Designing a minibinder against a clostridial rhodanese-like domain

This site asked a binder to cover greasy side chains while accommodating the charges beside them. On the target, a rhodanese-like domain-containing protein from Clostridia, the N-terminal helix mixed leucines and isoleucines with lysines, and the rest of the site combined hydrophobic residues with hydroxyl groups and charges of both signs.

The target sequence was: MLKKIKNILLYRNLEGKDITYDTAKKIIKKERECYLIDVRSKQEYEEGHLQGAINICLYDMEKNIEKKVKNRQAKIILYCASGVRSKKAREILENMGYKDVYSLKYGILGVN

The starting binder, 94 residues in four helices, was: SPAELARALQDFVAMLDEVARRVSGEAKRELERLFKRFVQFLKKISEEEDDVDNEENVREFREILRKVREAASKVGELGRRLRRALREFRRALN

Predicted complex (target, then binder):
């Protein structure tokens, strides 16, 4: 039963674009131009967010990303509550030509 | 099929998130706690090296789903949509 769920969680990440928070922290520490973007609502962000995150709501992503991140080669790490919204945001950014976009696996709720 | 289960799981997680954001009061707090508990449970079983189908994990999984169904029963139309997503997820899991 639960083995089926585990297998889905392990294998849906074929491109390696869903990263752990530990991996995200290493990237942020080492990269000169890396953006951590909370794609939740402004209210959710104000109630608590990951250190160093800026907020661009999923529904405003296409409209607002260029104002915050002009470099299409910058490394971008997106997160939401669980990873569902941030995967959608990643698709939007990839379609706009951002080359190095990741989503936080399990979102902020998976952070210890 | 694995694809059907993956879609049903994602739809359930997305609906639980949406309902928790849109309701108010005590129902909101309970659904937020259950949403966090479920996401952390998924993370836990994805990281376990041993067989995840042990008694402790199965009990926790069933308890979370039972509580989601109970909380959903208290929140009207949004609750009906959440219960439908839960039923589809259980069906795809079997």
């Amino acid at each position: 039963m639960l083995k089926k769920i585990k297998n889905i969680l392990l294998y849906r990440n074929l491109e390696g674009k869903d990263i752990t928070y530990d991996t995200a922290k290493k990237i942020i520490k080492k990269e000169r131009e890396c953006y951590l973007i909370d794609v939740r609502s402004k209210q959710e962000y104000e109630e608590g967010h990951l250190q160093g995150a800026i907020n661009i709501c999923l529904y405003d992503m296409e409209k607002n990303i260029e104002k915050k991140v002009k470099n299409r080669q910058a490394k971008i790490i997106l997160y939401c509550a669980s990873g569902v919204r941030s995967k959608k945001a990643r698709e939007i950014l990839e379609n706009m030509g951002y080359k190095d976009v990741y989503s936080l696996k399990y979102g902020i709720l998976g952070v210890n | 099929s694995p694809a059907e289960l993956a879609r049903a799981l994602q739809d359930f997680v997305a609906m639980l998130d949406e309902v928790a954001r849109r309701v108010s009061g005590e129902a909101k707090r309970e659904l937020e706690r259950l949403f966090k508990r479920f996401v952390q449970f998924l993370k836990k079983i994805s990281e376990e090296e041993d067989d995840v189908d042990n008694e402790e994990n199965v009990r926790e999984f069933r308890e979370i789903l039972r509580k989601v169904r109970e909380a959903a029963s208290k929140v009207g139309e949004l609750g009906r949509r959440l219960r439908r997503a839960l039923r589809e997820f259980r069906r795809a899991l079997n």

All structures and effects on binding here were computed by prediction, and none was measured. Each step applied its swaps to the running best, initially the starting design.

Given Ala6Val/Arg21Glu/Val58Met/Phe89Trp, the first variant was expected to fall far short of the start in binding the target. Binder Ala6, Val58 and Phe89 had rested against target Ile8, Met1 and Ile5, respectively, while binder Arg21 lay beside target Glu44 and Arg85. Reversing that charge may have traded one repulsion for another, but the variant could not be placed reliably, leaving the cause open.

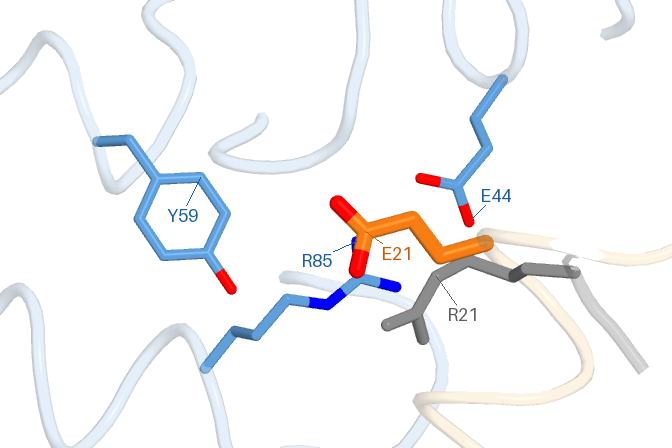
Arg21Glu near target Glu44 and Arg85, with the old side chain gray, the new one orange and target residues blue. In every panel, a dashed line is a polar contact in that particular model; the text goes by what most predictions agree on, which may be fewer bonds.

The Leu5Ile/Asp17Asn/Gln40Ala/Leu42Arg variant's affinity was estimated to be far lower than that of the running best. No dependable complex emerged. The swaps removed the charge pairing binder Asp17 with target Arg85 and the Gln40 amide that bonded to the backbone of target Leu109, and put a charge where binder Leu42 had met target Leu9. Any of these could have hurt.

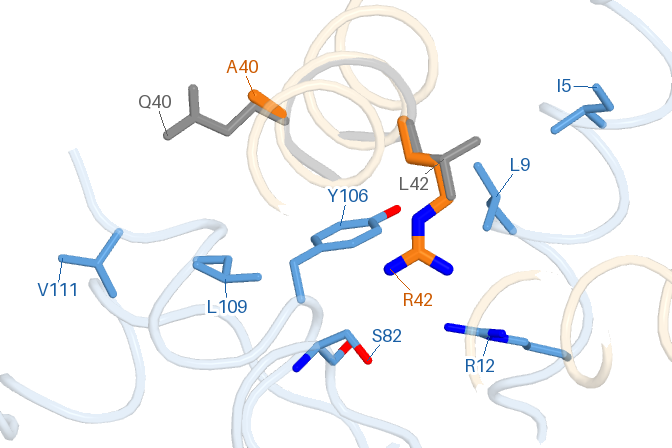
Leu42Arg and Gln40Ala, laid onto the earlier design's pose, near target Leu9, Tyr106 and Leu109.

Upon Phe35Met/Val39Phe/Lys43Ser/Ser46Ile, all in helix 2, the complex was predicted to form less readily. Binder Met35 kept target Leu109 but lost Ala81 and Ser82, while binder Phe39 exchanged Leu109 for Ser82. Binder Ser43 no longer reached target Gly110, and Ile46 could not make serine's hydrogen bond to target Tyr106. The bond from binder Gln40 also disappeared, so lost polar anchoring plausibly contributed.

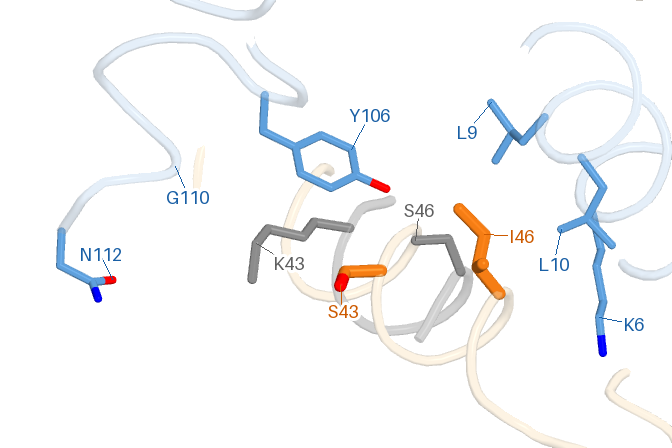
Ser46Ile and Lys43Ser with target Leu9, Tyr106 and Gly110.

Given Leu9Ala/Lys43Glu, the variant was expected to bind far more weakly than the running best. The binder's Leu9 had only grazed the target, whereas its Lys43 had lain along target Tyr106 and Gly110. A smaller residue at 9 might have loosened the helical bundle, or the acid might have suited that surface poorly, but there was no trustworthy arrangement to inspect.

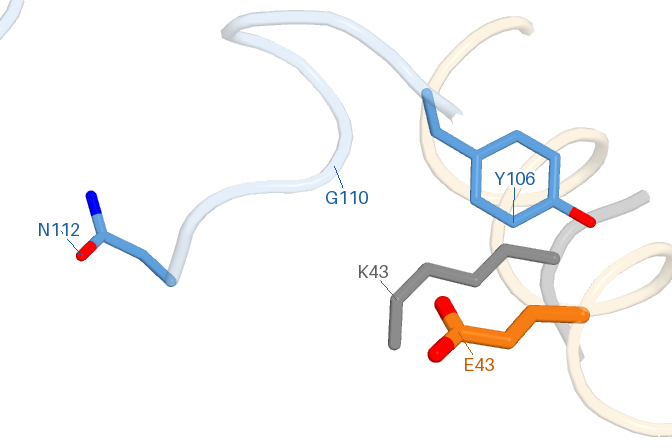
Lys43Glu with target Tyr106, Gly110 and Asn112.

The Asp53Leu/Asn57Tyr variant's affinity was estimated to be close to that of the running best, which was retained. In the loop after helix 2, binder Asp53 had hydrogen-bonded to the backbone of target Met1, Leu2 and Lys3. Leucine gave that up, Tyr57 stayed peripheral, and binder Val52 lost its contacts. A new salt bridge from binder Asp50 to target Lys6 may have compensated.

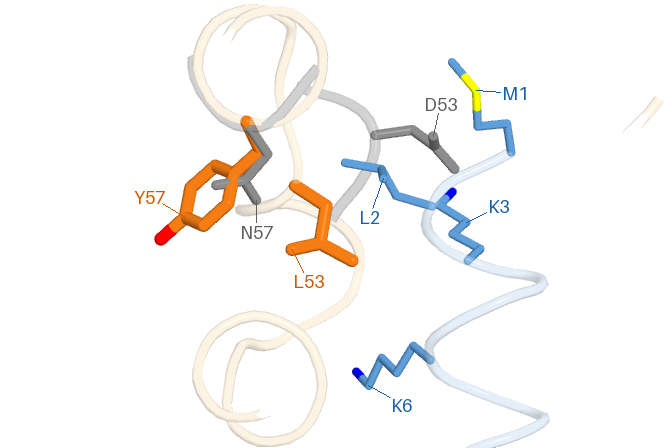
Asp53Leu and Asn57Tyr with target Met1, Leu2, Lys3 and Lys6.

Upon Arg21Glu/Phe89Asn, the modelled complex formed far less readily, and its geometry was uncertain. Asparagine replaced the helix 4 ring that had covered target Ile5, and glutamate again occupied the position facing target Glu44. This step and the first both altered binder positions 21 and 89, so charge repulsion could not be separated from disturbed packing.

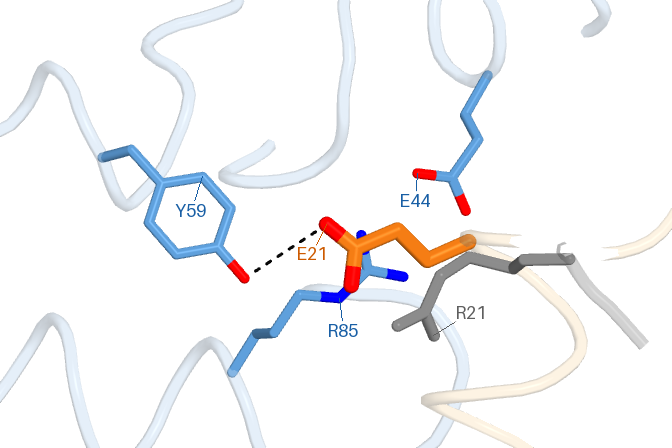
Arg21Glu with target Glu44, Tyr59 and Arg85.

Given Pro2Leu/Ala14Leu, the variant was expected to roughly equal the running best in binding, and it was not kept. In helix 1, Leu14 gained contact with target Val84, while the binder's Leu2 remained at the fringe. Binder Leu93 lost its backbone hydrogen bond to target Lys4, and the added hydrophobic surface brought no evident net benefit.

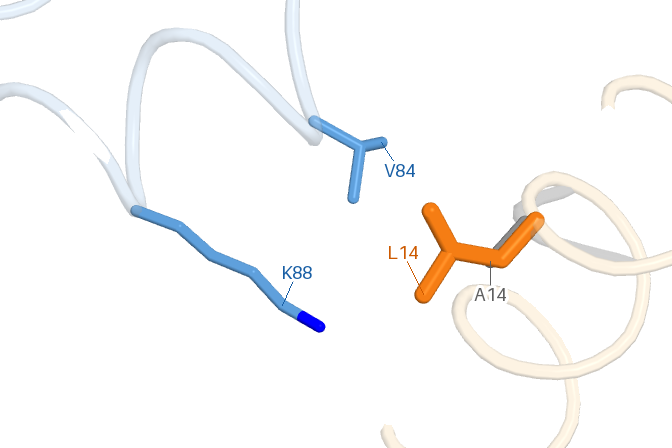
Ala14Leu with target Val84 and Lys88.

The Arg21Val/Ser46Glu variant's affinity was estimated to be higher than that of the running best, and both swaps were carried forward. Binder Val21 largely withdrew from target Glu44 and Arg85, removing a positive charge from beside that arginine. Binder Glu46 preserved the hydrogen bond to target Tyr106 and the contact with Leu9, reached Leu10, and formed a salt bridge with Lys105. Relieved repulsion, the new ion pair or both could explain the gain.

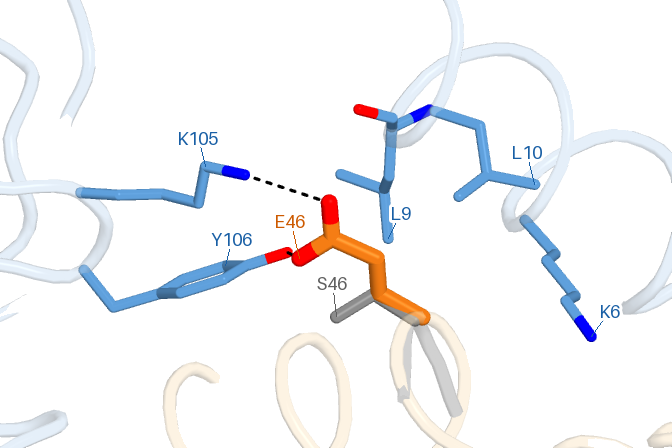
Ser46Glu with target Leu9, Leu10, Lys105 and Tyr106.

Upon Lys36Asp/Leu93Phe, the complex was predicted to form less readily than with the new running best. Binder Asp36 still touched target Leu109, though aspartate offers less hydrocarbon than lysine. In helix 4, Phe93 held target Met1 and Ile5 but lost both the packing and the backbone hydrogen bond with Lys4. Either swap could have been responsible.

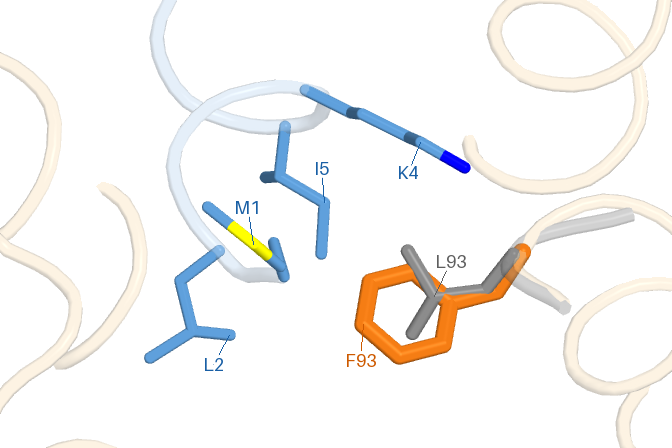
Leu93Phe with target Met1, Lys4 and Ile5.

Given Val21Tyr/Leu42Phe/Ile45Leu/Asp53Tyr, the variant was expected to fall short of the running best in binding. Binder Tyr21 reached target Ser41 and Glu44, Phe42 added target Ile5, and Leu45 traded target Leu9 for Lys6. Binder Tyr53 took over the contacts of neighbouring Val52 but surrendered aspartate's hydrogen bonds to the target's N-terminus. The larger rings thus found new surface without improving the whole.

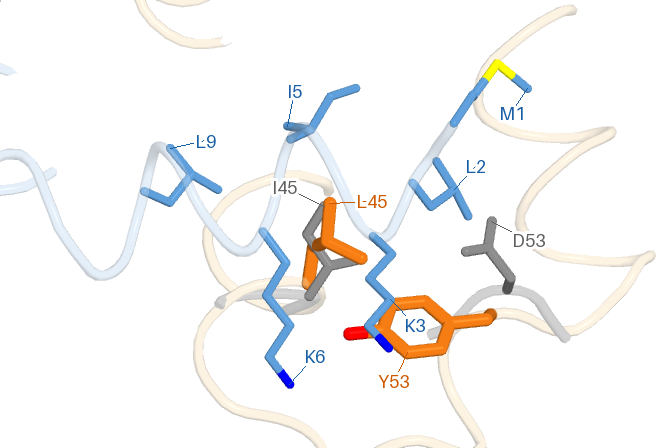
Asp53Tyr and Ile45Leu with target Leu2, Lys3, Ile5 and Lys6.

The Glu46Asp/Leu93Phe variant's affinity was estimated to be near that of the running best, which stayed in place. Binder Asp46 lost target Leu10 but retained the bridge to Lys105 and the bond to Tyr106, suggesting that either acid could serve. This time binder Phe93 kept its backbone bond to target Lys4, so phenylalanine there did not inevitably bring a setback.

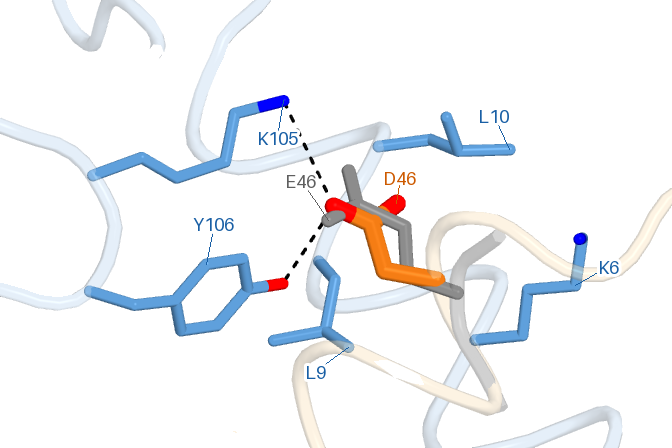
Glu46Asp with target Lys6, Leu9, Lys105 and Tyr106.

Upon Asp17Gly/Val52Ala, the complex was computed to form far less readily, with no convincing fit between the partners. Glycine removed the salt bridge to target Arg85 and may have destabilized helix 1, while alanine shortened a loop side chain that had nestled among target Leu2, Lys3 and Lys6. Losing Asp17 had again accompanied a large drop, though never as a lone swap.

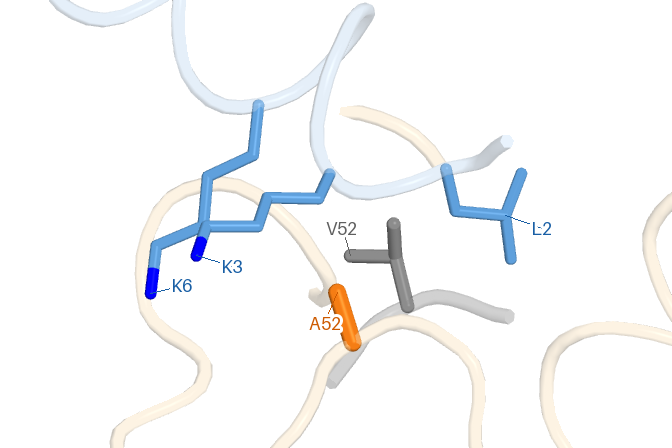
Val52Ala with target Leu2, Lys3 and Lys6.

Given Lys36Arg/Leu42Lys, the variant was expected to bind less well than the running best. Binder Arg36 still met target Leu109 and Lys42 still met target Leu9, but binder Val39 lost target Tyr106. Holding a charge against a leucine, on a helix already rich in lysines, seemed the likelier cost.

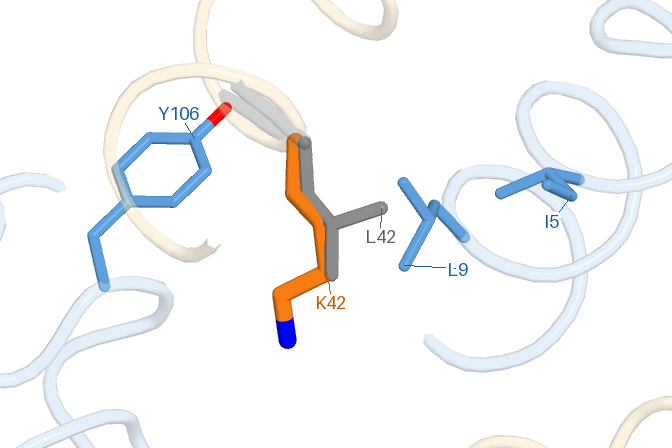
Leu42Lys with target Ile5, Leu9 and Tyr106.

The Pro2Met/Val13His/Ala14Ser/Asn94Gln variant's affinity was estimated to be higher, and it became the running best. Binder His13 kept valine's contact with target Val84 and added a hydrogen bond to Ser82, suiting a spot that was partly greasy and partly polar. Binder Met2 settled against target Lys4 and Ile8, which proline had scarcely engaged, and binder Gln10 and the Ala6 backbone bonded to target Arg12. Binder Ser14 and Gln94 remained marginal, so His13 and Met2 were plausible contributors, although neither was isolated.

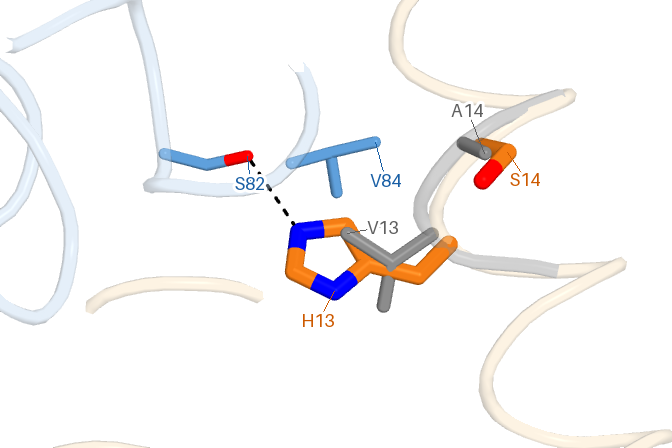
Val13His and Ala14Ser with target Ser82 and Val84.

Upon Leu5Asn/Ala6Leu, the modelled complex formed less readily. Binder Asn5 kept target Ile8 but lost Lys4, while binder Leu6 spread onto target Tyr11 and Arg12. The hydrogen bonds to Arg12 vanished, and binder Met2 moved from target Lys4 toward Asn7 and Tyr11, as though helix 1 had shifted into a less favorable seat.

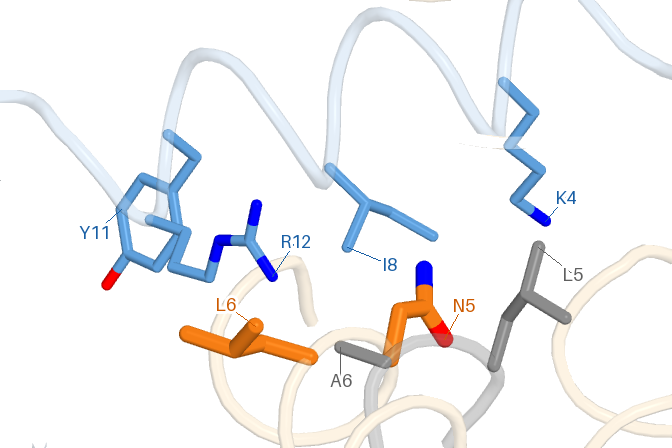
Ala6Leu and Leu5Asn with target Lys4, Ile8, Tyr11 and Arg12.

Given Gln40Asp/Leu42His, the variant was expected to fall far below the running best in binding. Binder Asp40, shorter than glutamine and lacking its donor group, lost the bond to the backbone of target Leu109. Binder His42 kept target Leu9 but not Tyr106, and binder Phe35, Lys36 and His13 also shed contacts, suggesting a disturbance beyond the swapped positions.

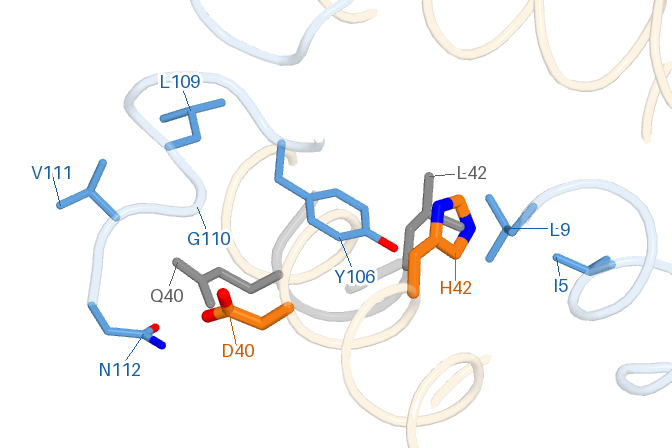
Leu42His and Gln40Asp with target Leu9, Tyr106 and Leu109.

The Phe35Leu/Leu93Trp variant's affinity was estimated to exceed that of the running best, and both swaps were kept. Binder Leu93 had by then touched only target Ile5, whereas tryptophan covered Met1, Leu2 and Ile5 and hydrogen-bonded to the Met1 backbone. Its broad ring carries a donor that phenylalanine lacks, which may explain the fit. Binder Leu35 gave up target Ala81, while binder Asp17 and Lys43 gained bonds to target Ser82 and the Gly110 backbone, respectively, so the credit could not go to tryptophan alone.

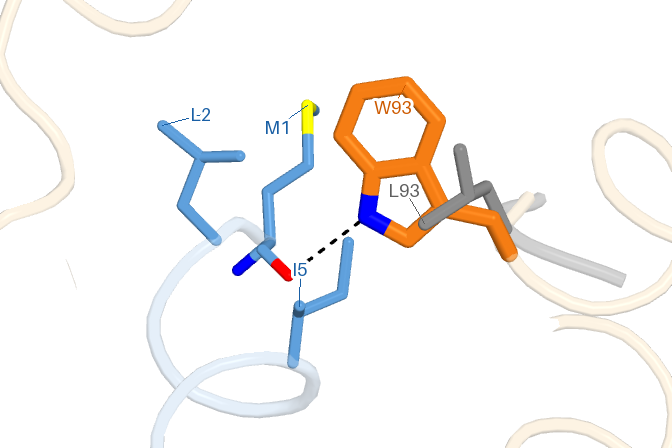
Leu93Trp with target Met1, Leu2 and Ile5.

That design was the overall best, with a confidently modelled interface and predicted binding far better than at the start. It carried Pro2Met/Val13His/Ala14Ser/Arg21Val/Phe35Leu/Ser46Glu/Leu93Trp/Asn94Gln.

Its sequence was: SMAELARALQDFHSMLDEVAVRVSGEAKRELERLLKRFVQFLKKIEEEEDDVDNEENVREFREILRKVREAASKVGELGRRLRRALREFRRAWQ

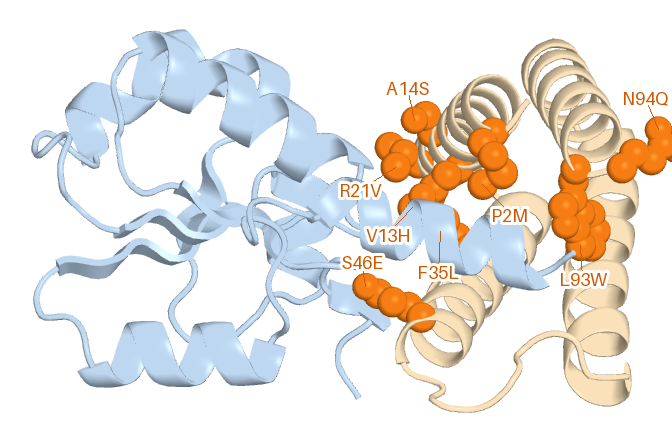
The final complex, with the target pale blue, the binder pale orange and side chains that differ from the start as orange spheres.

Although swaps always came in groups, the predictions broadly favored a hydrophobic cradle for the target's N-terminal helix. Binder Met2, Leu5 and a small Ala6 covered target Ile8, while binder Phe41, Leu42, Ile45, Val52, Val58, Phe61, Phe89 and Trp93 surrounded target Leu2, Ile5 and Leu9. Binder Asp53 capped that helix, but appeared replaceable when its loop found other contacts. Binder Leu35, Lys36 and Val39 supplied hydrocarbon for target Leu109.

Around this packing, the predictions favored well-matched polar groups on the binder: an acid at 46 for target Lys105 and Tyr106, aspartate at 17 for target Arg85, histidine at 13 for target Ser82, glutamine at 10 for target Arg12, and long donors at 40 and 43 for the backbone of target Leu109 and Gly110. They preferred designs with a small neutral residue at binder position 21, beside opposite target charges. They disfavored designs that removed binder Asp17 or Gln40, replaced Leu42, Lys43 or Phe89, or enlarged Ala6, and extra bulk alone gave no assurance of better predicted binding.